The starting design was an antibody Fv directed at a MoaD/ThiS family protein from a Myxococcales bacterium.

Target sequence: MQVNFFATLRSAVGQKTVEIPTESGDTVGSLLRRVLATYPDLEPLMLDDEGELSRYVHIFVNGRGVVHLPQRLDTPLAEDHTIDFFPAVAGG

Starting design: VH: QVQLVQSGAEVKKPGASVKLSCKASGYTFTSYYINWVRQAPGQGLEWIGRISPKSGKTSYAQKFQGRATLTADESTSTAYMELSSLRSEDTAVYFCARQGKSYDDLGFDYWGQGTLVTVSS VL: DIQMTQSPSSLSASVGDRVTITCRASQSIGYLLNWYQQKPGKAPKLLIYAADILQSGVPSRFSGSGSGTDFTLTISSLQPEDFATYYCQQDSPDSLTFGQGTKVEIK

The predicted pose of the binder on its target:
Amino acid sequence: MQVNFFATLRSAVGQKTVEIPTESGDTVGSLLRRVLATYPDLEPLMLDDEGELSRYVHIFVNGRGVVHLPQRLDTPLAEDHTIDFFPAVAGG
Amino acid sequence: QVQLVQSGAEVKKPGASVKLSCKASGYTFTSYYINWVRQAPGQGLEWIGRISPKSGKTSYAQKFQGRATLTADESTSTAYMELSSLRSEDTAVYFCARQGKSYDDLGFDYWGQGTLVTVSS
Amino acid sequence: DIQMTQSPSSLSASVGDRVTITCRASQSIGYLLNWYQQKPGKAPKLLIYAADILQSGVPSRFSGSGSGTDFTLTISSLQPEDFATYYCQQDSPDSLTFGQGTKVEIK
């Protein structure tokens, strides 16, 4: 999967785009967990005080926000998907 | 079944403080934020701040930083908002409103009935 | 702080009219925009969250659209109970702001 990071998230990863291998049964939630395991500096930027996804970070699957997908974080992912991580309020 | 019941109207003089309460029922109090919003007569809505009852963590609008204090008591399922150094422009109806903590639970879905605070010389 | 500018400030309409209210953010807010209805002497009521998701129990004549800086609330066929003031609201870290409101009056 192609995974893109924007604004402060890009700075924390050190690059805009990374390739993350697709695993059988992957969802947005399982991808999020692997991203955080790989880039632990993302945790304070992407998680709330309870260790759950912050409302202030938006995840898009092929340009569609996860909050607008029927399965939310349980949305199945495929190798040809593009995943974008944005802060909800981008600077400037 | 979800209810937020607020304390009664207050009349204060300039320079005083007021502490308002918001008692929650019908849901797990610690699973939701409580926001405070005010509305001056004939005016729009103005956000004051938000508290997580579980952690006690707060966030305030810059305008209210240093004057507003939000607290919550888990044991009574009650949130409080204290506003100090009152001025006449603080005359408003003060609402509490709950907000989900999940990334997909974004709006203020239940509101208290509001408490009128009148500040007059 | 992020300014939210609603247009128009007020409008007059008849039952059955299509009503459109716009909300503009001073910077991009993604889809973190909510819409509320408020009747005189009452607390606001949530209509739309995440720009276009209808709150449970809200009639389907209400709809929202937009992302980034420009958002729209539409009432497809105005009903007598829809005469109220409408507010948009953004939510960002340490900044939560409402638009100034749009009063919808009977013509």
């Amino acid at each position: 999967m192609q995974v893109n990071f924007f604004a402060t998230l890009r700075s924390a990863v050190g690059q805009k785009t990374v390739e993350i291998p697709t695993e059988s049964g992957d969802t947005v939630g399982s991808l999020l967990r692997r991203v955080l395991a790989t880039y632990p500096d993302l945790e304070p930027l992407m998680l709330d005080d309870e260790g759950e996804l912050s409302r202030y970070v938006h995840i898009f699957v092929n340009g569609r926000g996860v909050v607008h997908l029927p399965q939310r974080l349980d949305t199945p992912l495929a190798e040809d998907h593009t995943i974008d991580f944005f802060p909800a309020v981008a600077g400037g | 079944q979800v209810q937020l019941v607020q304390s009664g109207a207050e009349v204060k003089k300039p320079g005083a403080s007021v502490k308002l309460s918001c008692k929650a029922s019908g849901y797990t109090f610690t699973s939701y934020y409580i926001n405070w919003v005010r509305q001056a007569p004939g005016q729009g809505l103005e956000w004051i701040g938000r508290i997580s009852p579980k952690s006690g963590k707060t966030s305030y609008a810059q305008k209210f930083q240093g004057r507003a204090t939000l607290t919550a008591d888990e044991s009574t399922s009650t949130a409080y908002m204290e506003l100090s150094s009152l001025r006449s422009e603080d005359t408003a109806v003060y609402f509490c409103a709950r907000q989900g903590k999940s990334y997909d639970d974004l709006g203020f879905d239940y509101w208290g009935q509001g408490t009128l605070v009148t500040v007059s010389s | 702080d992020i300014q939210m500018t609603q247009s128009p400030s007020s409008l007059s309409a008849s039952v059955g009219d299509r009503v459109t209210i716009t909300c503009r953010a001073s910077q991009s807010i993604g889809y973190l925009l909510n819409w509320y209805q408020q009747k005189p002497g009452k607390a606001p009521k949530l209509l739309i969250y995440a720009a276009d998701i209808l709150q449970s129990g809200v009639p389907s004549r209400f709809s929202g659209s937009g992302s980034g800086t420009d958002f729209t609330l539409t009432i497809s066929s105005l009903q007598p109970e829809d005469f109220a003031t409408y507010y948009c609201q953004q939510d960002s870290p340490d900044s939560l702001t409402f638009g100034q409101g749009t009063k919808v009056e009977i013509k």

All structures and changes in binding described here were computed, and none was measured at the bench. Residues are numbered sequentially along each chain.

The heavy-chain CDR-H3 loop ran past target Arg55, setting Tyr103 against target Leu53, Val66, Arg72 and Leu73. Heavy-chain Lys57, Lys101 and Asp104 formed salt bridges with target Asp49, Glu50 and Arg72, respectively. The light chain covered target Tyr56, His58, Phe60, Val67 and His68 and reached the tail at Ala88 and Val89.

## Candidate 1

Heavy-chain Gly100Ser with light-chain Ile29Asp, Ile53Val and Pro93Arg came out far behind the starting baseline in the prediction. Light-chain Pro93 had rested against target Tyr56, and Ile53 against target Val67 and His68. A long, charged arginine and a shorter valine may have spoiled that fit, but no reliable complex emerged to show it.

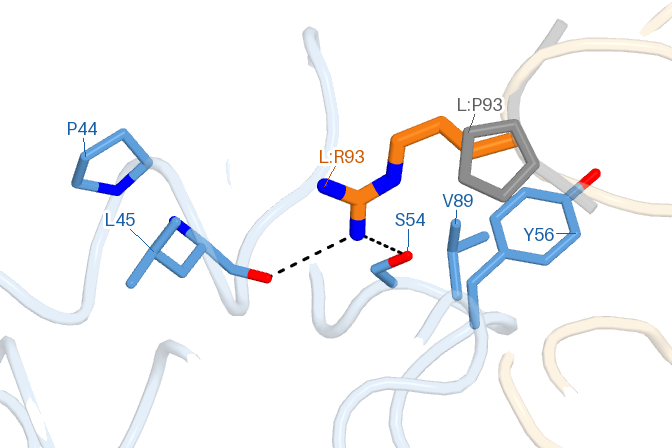
Light-chain Pro93Arg near target Tyr56 and Val89, with the old side chain gray, the new one orange and target residues blue. Throughout, dashed lines are the polar contacts of just the one model drawn; some don't hold up in repeat predictions, and the text doesn't count them.

## Candidate 2

Heavy-chain Tyr33Asp and Lys101Leu with light-chain Ser28Arg and Tyr31Phe left predicted affinity about level, and the baseline stayed. Phenylalanine kept the tyrosine's contacts with target His58, Phe60, Val67 and His68, suggesting the hydroxyl was dispensable. Heavy-chain Asp33 gained a salt bridge to target Arg55, perhaps offsetting the one lost to target Glu50.

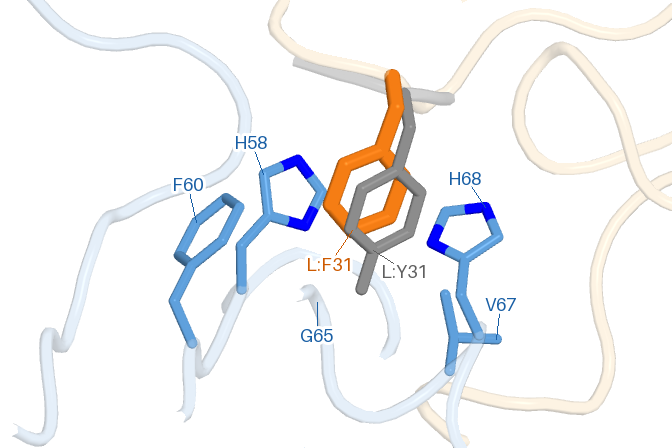
Light-chain Tyr31Phe beside target His58, Phe60, Val67 and His68.

## Candidate 3

With heavy-chain Ser102Gly and Leu106Lys and light-chain Tyr31Asn and Leu32Phe, predicted affinity fell sharply. The binder could not be placed reliably. Heavy-chain Leu106 had lain against target Arg55, where lysine might be repelled, and asparagine removed the broad aromatic face of light-chain Tyr31.

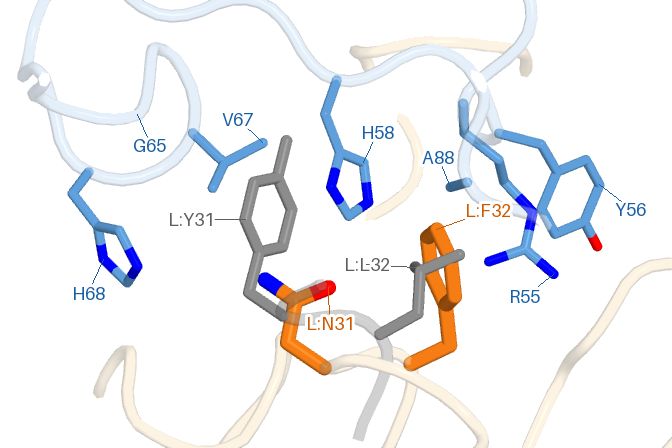
Light-chain Leu32Phe and Tyr31Asn near target Tyr56, His58 and Val67.

## Candidate 4

Heavy-chain Asp104Val plus light-chain Gln27Tyr, Leu32Asn and Ile53His finished far behind in the prediction. No dependable pose resulted. Valine could not keep the salt bridge to target Arg72, and polar replacements may have suited the surfaces at target Tyr56 and Val67 less well than light-chain Leu32 and Ile53 had.

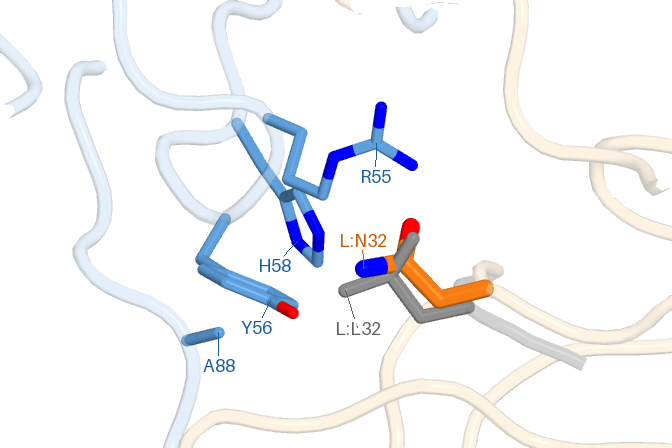
Light-chain Leu32Asn with target Tyr56, His58 and Ala88.

## Candidate 5

Heavy-chain Lys57Val, Asp104Asn and Asp105Leu with light-chain Tyr49Ala lowered predicted affinity. Heavy-chain Val57 and Asn104 still touched target Asp49 and Arg72, respectively, but without salt bridges. Hydrogen bonds from heavy-chain Asp105 to target Arg55 and from heavy-chain Tyr103 to target Leu73 also disappeared, so lost polar pairing is a plausible cause.

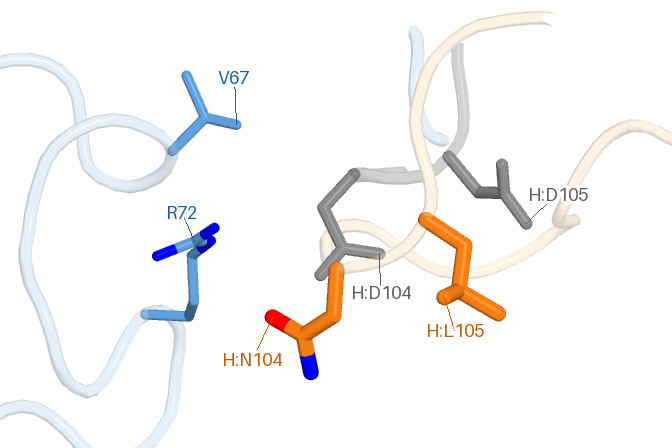
Heavy-chain Asp104Asn and Asp105Leu near target Val67 and Arg72.

## Candidate 6

Combining heavy-chain Ser102Gln with light-chain Tyr31His, Asp91Trp and Pro93Met brought a large fall in predicted affinity. Light-chain Asp91 had hydrogen-bonded to target Tyr56, with light-chain Pro93 against the same residue. Bulky tryptophan may have crowded this site, though the modelled complex was too uncertain to tell.

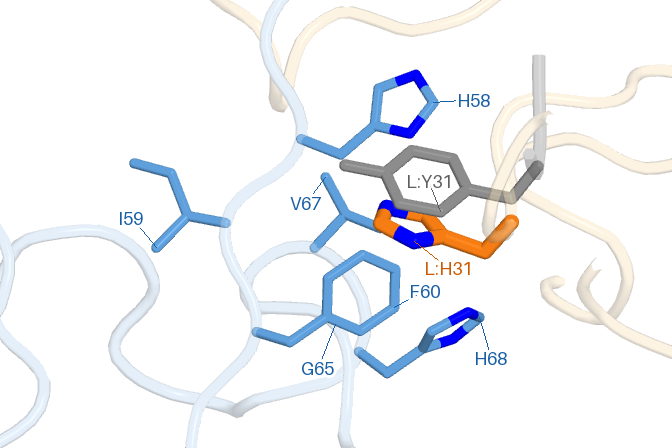
Light-chain Tyr31His beside target His58, Phe60 and His68.

## Candidate 7

Heavy-chain Arg50Met with light-chain Gln27Phe, Tyr31Ser and Ile53Tyr trailed the baseline by a wide margin in the prediction. Its placement was unresolved. Methionine could not reproduce the arginine's hydrogen bond to target Tyr56, and serine was probably too small to cover the patch around target Phe60.

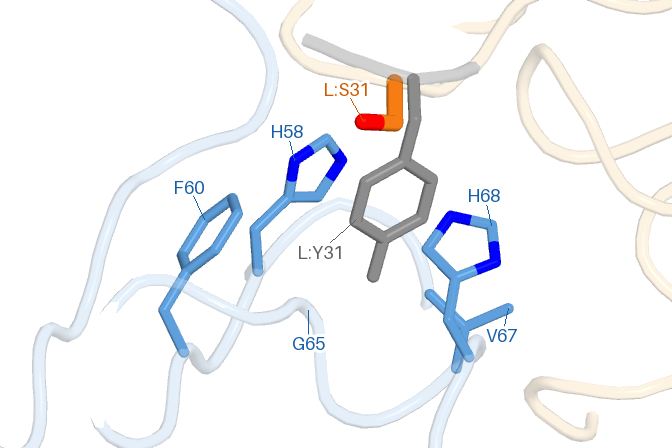
Light-chain Tyr31Ser with target His58, Phe60 and Val67.

## Candidate 8

Heavy-chain Lys54Thr and Gly100Pro with light-chain Ile29Asp and Tyr49Asn came out ahead in the prediction, and all four mutations entered the baseline. Light-chain Asp29 settled against target Val89, whereas isoleucine had only grazed the target. Heavy-chain Pro100 kept the backbone hydrogen bond to target Arg55, which gained contacts with heavy-chain Gln99, Ser102 and Leu106 while losing its bond to heavy-chain Asp105.

Proline restricts the backbone and may have steadied CDR-H3 around that arginine. No mutation was isolated, however, and Ile29Asp had also been present in candidate 1.

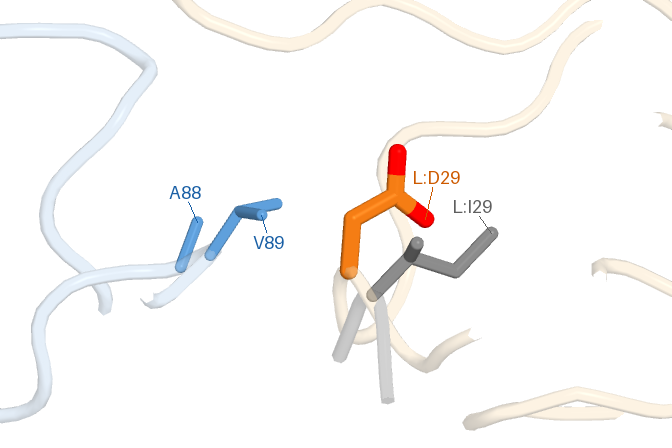
Light-chain Ile29Asp near target Ala88 and Val89.

## Candidate 9

With heavy-chain Ser52Phe and Asp104Gly and light-chain Ser28Ala and Gly30His, predicted affinity rose, making this the new baseline. Light-chain His30 lay against target His58 and made a backbone hydrogen bond with it, where glycine had offered little contact. Heavy-chain Phe52 leaned on target Glu50, which also gained a hydrogen bond from heavy-chain Ser55.

Heavy-chain Gly104 exchanged the salt bridge to target Arg72 for a backbone hydrogen bond. The added ring contacts may have driven the gain, and an acid at this position was evidently not essential.

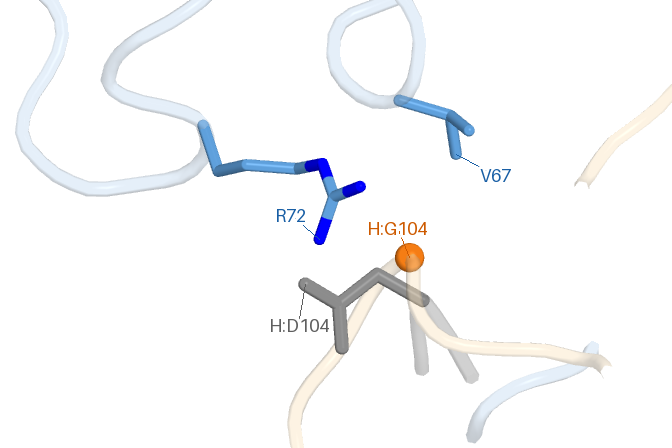
Heavy-chain Asp104Gly beside target Val67 and Arg72.

## Candidate 10

Heavy-chain Phe52Thr and Ser55Asp with light-chain Ala50Lys and Asp52Tyr fell far behind the new baseline in the prediction. No trustworthy arrangement was found. The heavy-chain mutations removed a ring from target Glu50 and put a potentially repulsive acid beside it, while the light chain lost the aspartate that had hydrogen-bonded to target His68.

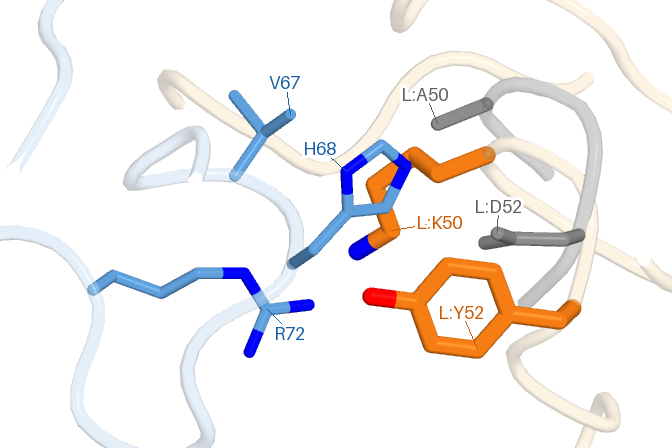
Light-chain Ala50Lys and Asp52Tyr near target Val67, His68 and Arg72.

## Candidate 11

After heavy-chain Ser55Arg and light-chain Leu32Glu, Asn49Thr and Ser92Glu, predicted affinity dropped steeply. Light-chain Glu32 gained a salt bridge to target Arg55, but heavy-chain position 55 lost its hydrogen bond to target Glu50, and light-chain Ile53 slipped off target Val67. The cost of stripping water from a new charge may have added to these losses.

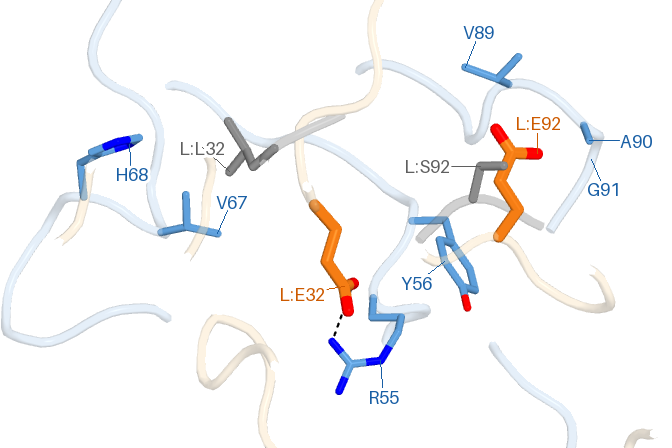
Light-chain Leu32Glu and Ser92Glu with target Arg55, Tyr56 and Val89.

## Candidate 12

Heavy-chain Gly104Asp and Asp105Ala with light-chain His30Gly and Asp94Glu came out far behind in the prediction. Returning light-chain position 30 to glycine removed its hold on target His58. In the baseline, heavy-chain Asp105 had taken over the salt bridge to target Arg72; alanine abolished it, and the restored Asp104 only brushed that arginine. Both losses probably mattered.

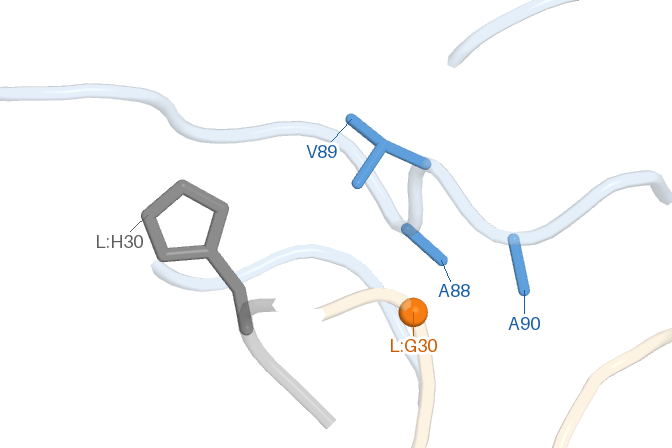
Light-chain His30Gly near target Ala88, Val89 and Ala90, with the old binder laid onto the new pose.

## Candidate 13

Heavy-chain Arg50Tyr, Gln99Glu and Lys101Arg with light-chain Asp29Ile greatly reduced predicted affinity. Heavy-chain Lys101 had formed salt bridges with target Asp48, Glu50 and Glu52, and arginine kept none despite its equal charge. Heavy-chain Tyr50 lost the hydrogen bond to target Tyr56. A new salt bridge from heavy-chain Glu99 to target Arg55 apparently could not compensate.

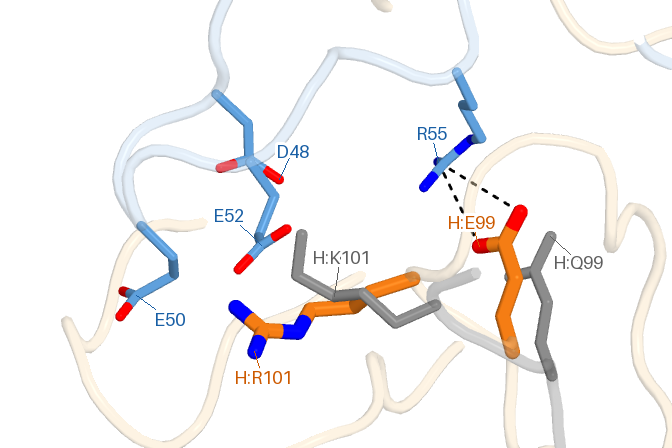
Heavy-chain Lys101Arg and Gln99Glu with target Asp48, Glu50, Glu52 and Arg55.

## Candidate 14

For heavy-chain Ser55Phe with light-chain Leu32Val, Ala50Ser and Asp91His, predicted affinity was much lower. The pose was too doubtful to read. Light-chain Asp91 had engaged both target Arg55 and Tyr56, and histidine lacks its negative charge; phenylalanine likewise lacks the serine hydroxyl suited to target Glu50.

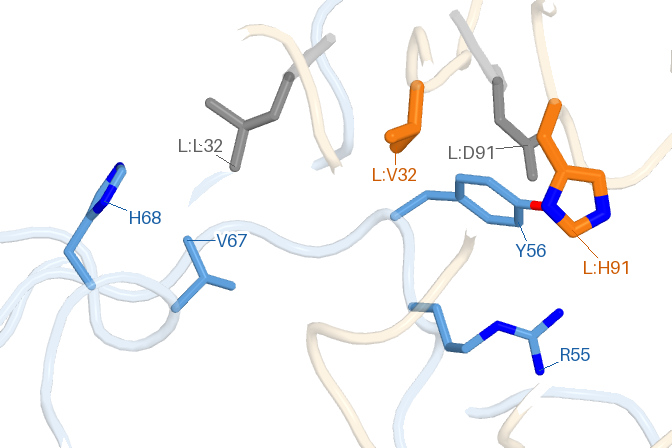
Light-chain Asp91His and Leu32Val near target Arg55, Tyr56 and Val67.

## Candidate 15

Heavy-chain Tyr33Arg, Arg50Val and Asp105Asn with light-chain Leu32Gly landed far behind in the prediction. No convincing complex formed in the model. Likely liabilities were a new positive charge near target Arg55 and the removal of partners for target Tyr56 and Arg72.

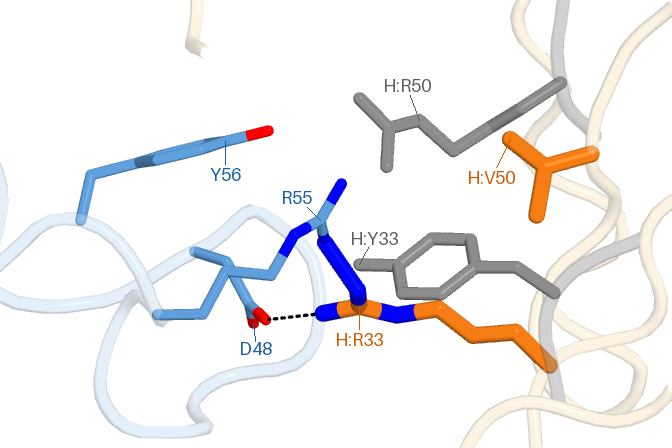
Heavy-chain Tyr33Arg and Arg50Val beside target Asp48, Arg55 and Tyr56.

## Candidate 16

With heavy-chain Asp105His and Leu106Asp and light-chain His30Lys and Asp91Glu, predicted affinity fell. Much was preserved: heavy-chain Asp106 took up the salt bridge to target Arg72, and light-chain Glu91 still held target Arg55 and Tyr56. Light-chain Lys30 touched target His58 without the earlier hydrogen bond, but the contacts explain the decline only partly.

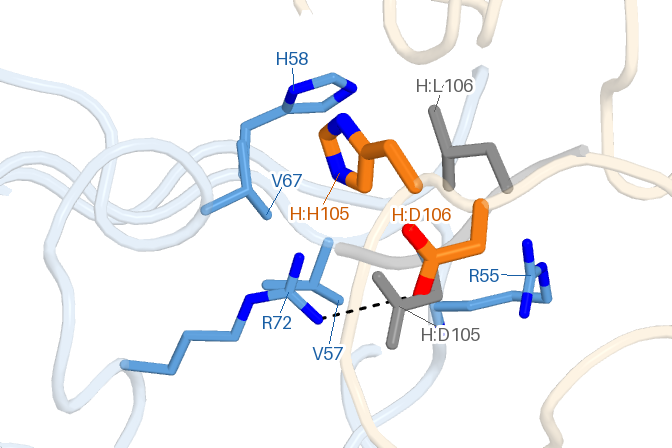
Heavy-chain Asp105His and Leu106Asp near target Arg55, His58 and Arg72, with the old binder laid onto the new pose.

## The best design and what the predictions favor

Candidate 9 was best overall, far ahead of the start in the prediction, with a moderately confident interface. It carried heavy-chain Ser52Phe, Lys54Thr, Gly100Pro and Asp104Gly and light-chain Ser28Ala, Ile29Asp, Gly30His and Tyr49Asn.

Final design: VH: QVQLVQSGAEVKKPGASVKLSCKASGYTFTSYYINWVRQAPGQGLEWIGRIFPTSGKTSYAQKFQGRATLTADESTSTAYMELSSLRSEDTAVYFCARQPKSYGDLGFDYWGQGTLVTVSS VL: DIQMTQSPSSLSASVGDRVTITCRASQADHYLLNWYQQKPGKAPKLLINAADILQSGVPSRFSGSGSGTDFTLTISSLQPEDFATYYCQQDSPDSLTFGQGTKVEIK

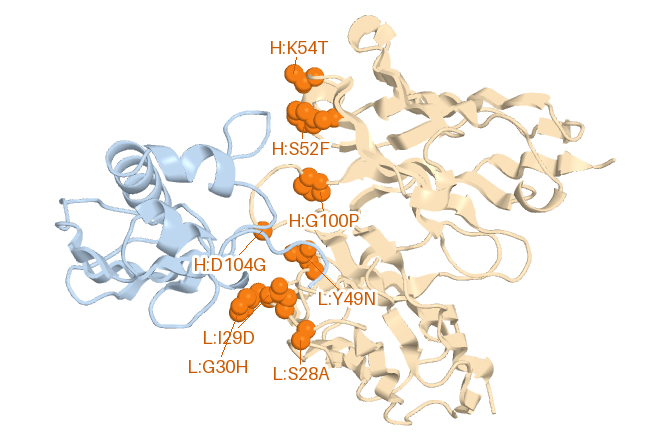
The final complex, with the target pale blue, the binder pale orange and side chains that differ from the start as orange spheres.

Because mutations came in groups, preferences at single positions are inferences. On the heavy chain, the predictions favor lysines at 57 and 101 facing the target's acidic loop from Asp48 to Glu52, supported by a ring at 52 and a small hydrogen-bond donor at 55. They favor Arg50 reaching target Tyr56, and a CDR-H3 with Pro100 beside target Arg55, Tyr103 in the hydrophobic patch of target Leu53, Val57, Val66, Val67 and Leu73, and Gly104 and Asp105 at target Arg72.

On the light chain, they favor histidine at 30 against target His58, Asp52 and Ile53 at target His68, a short acid at 91 for target Arg55 and Tyr56, and compact Pro93 alongside. Light-chain Leu32 and a tyrosine or phenylalanine at 31 seem worth keeping, although neither was a main contact in the final model, since every candidate with anything else there fell far behind. The predictions argue against bulky rings at light-chain 91, an acid next to target Glu50, and giving up established contacts for another salt bridge to target Arg55.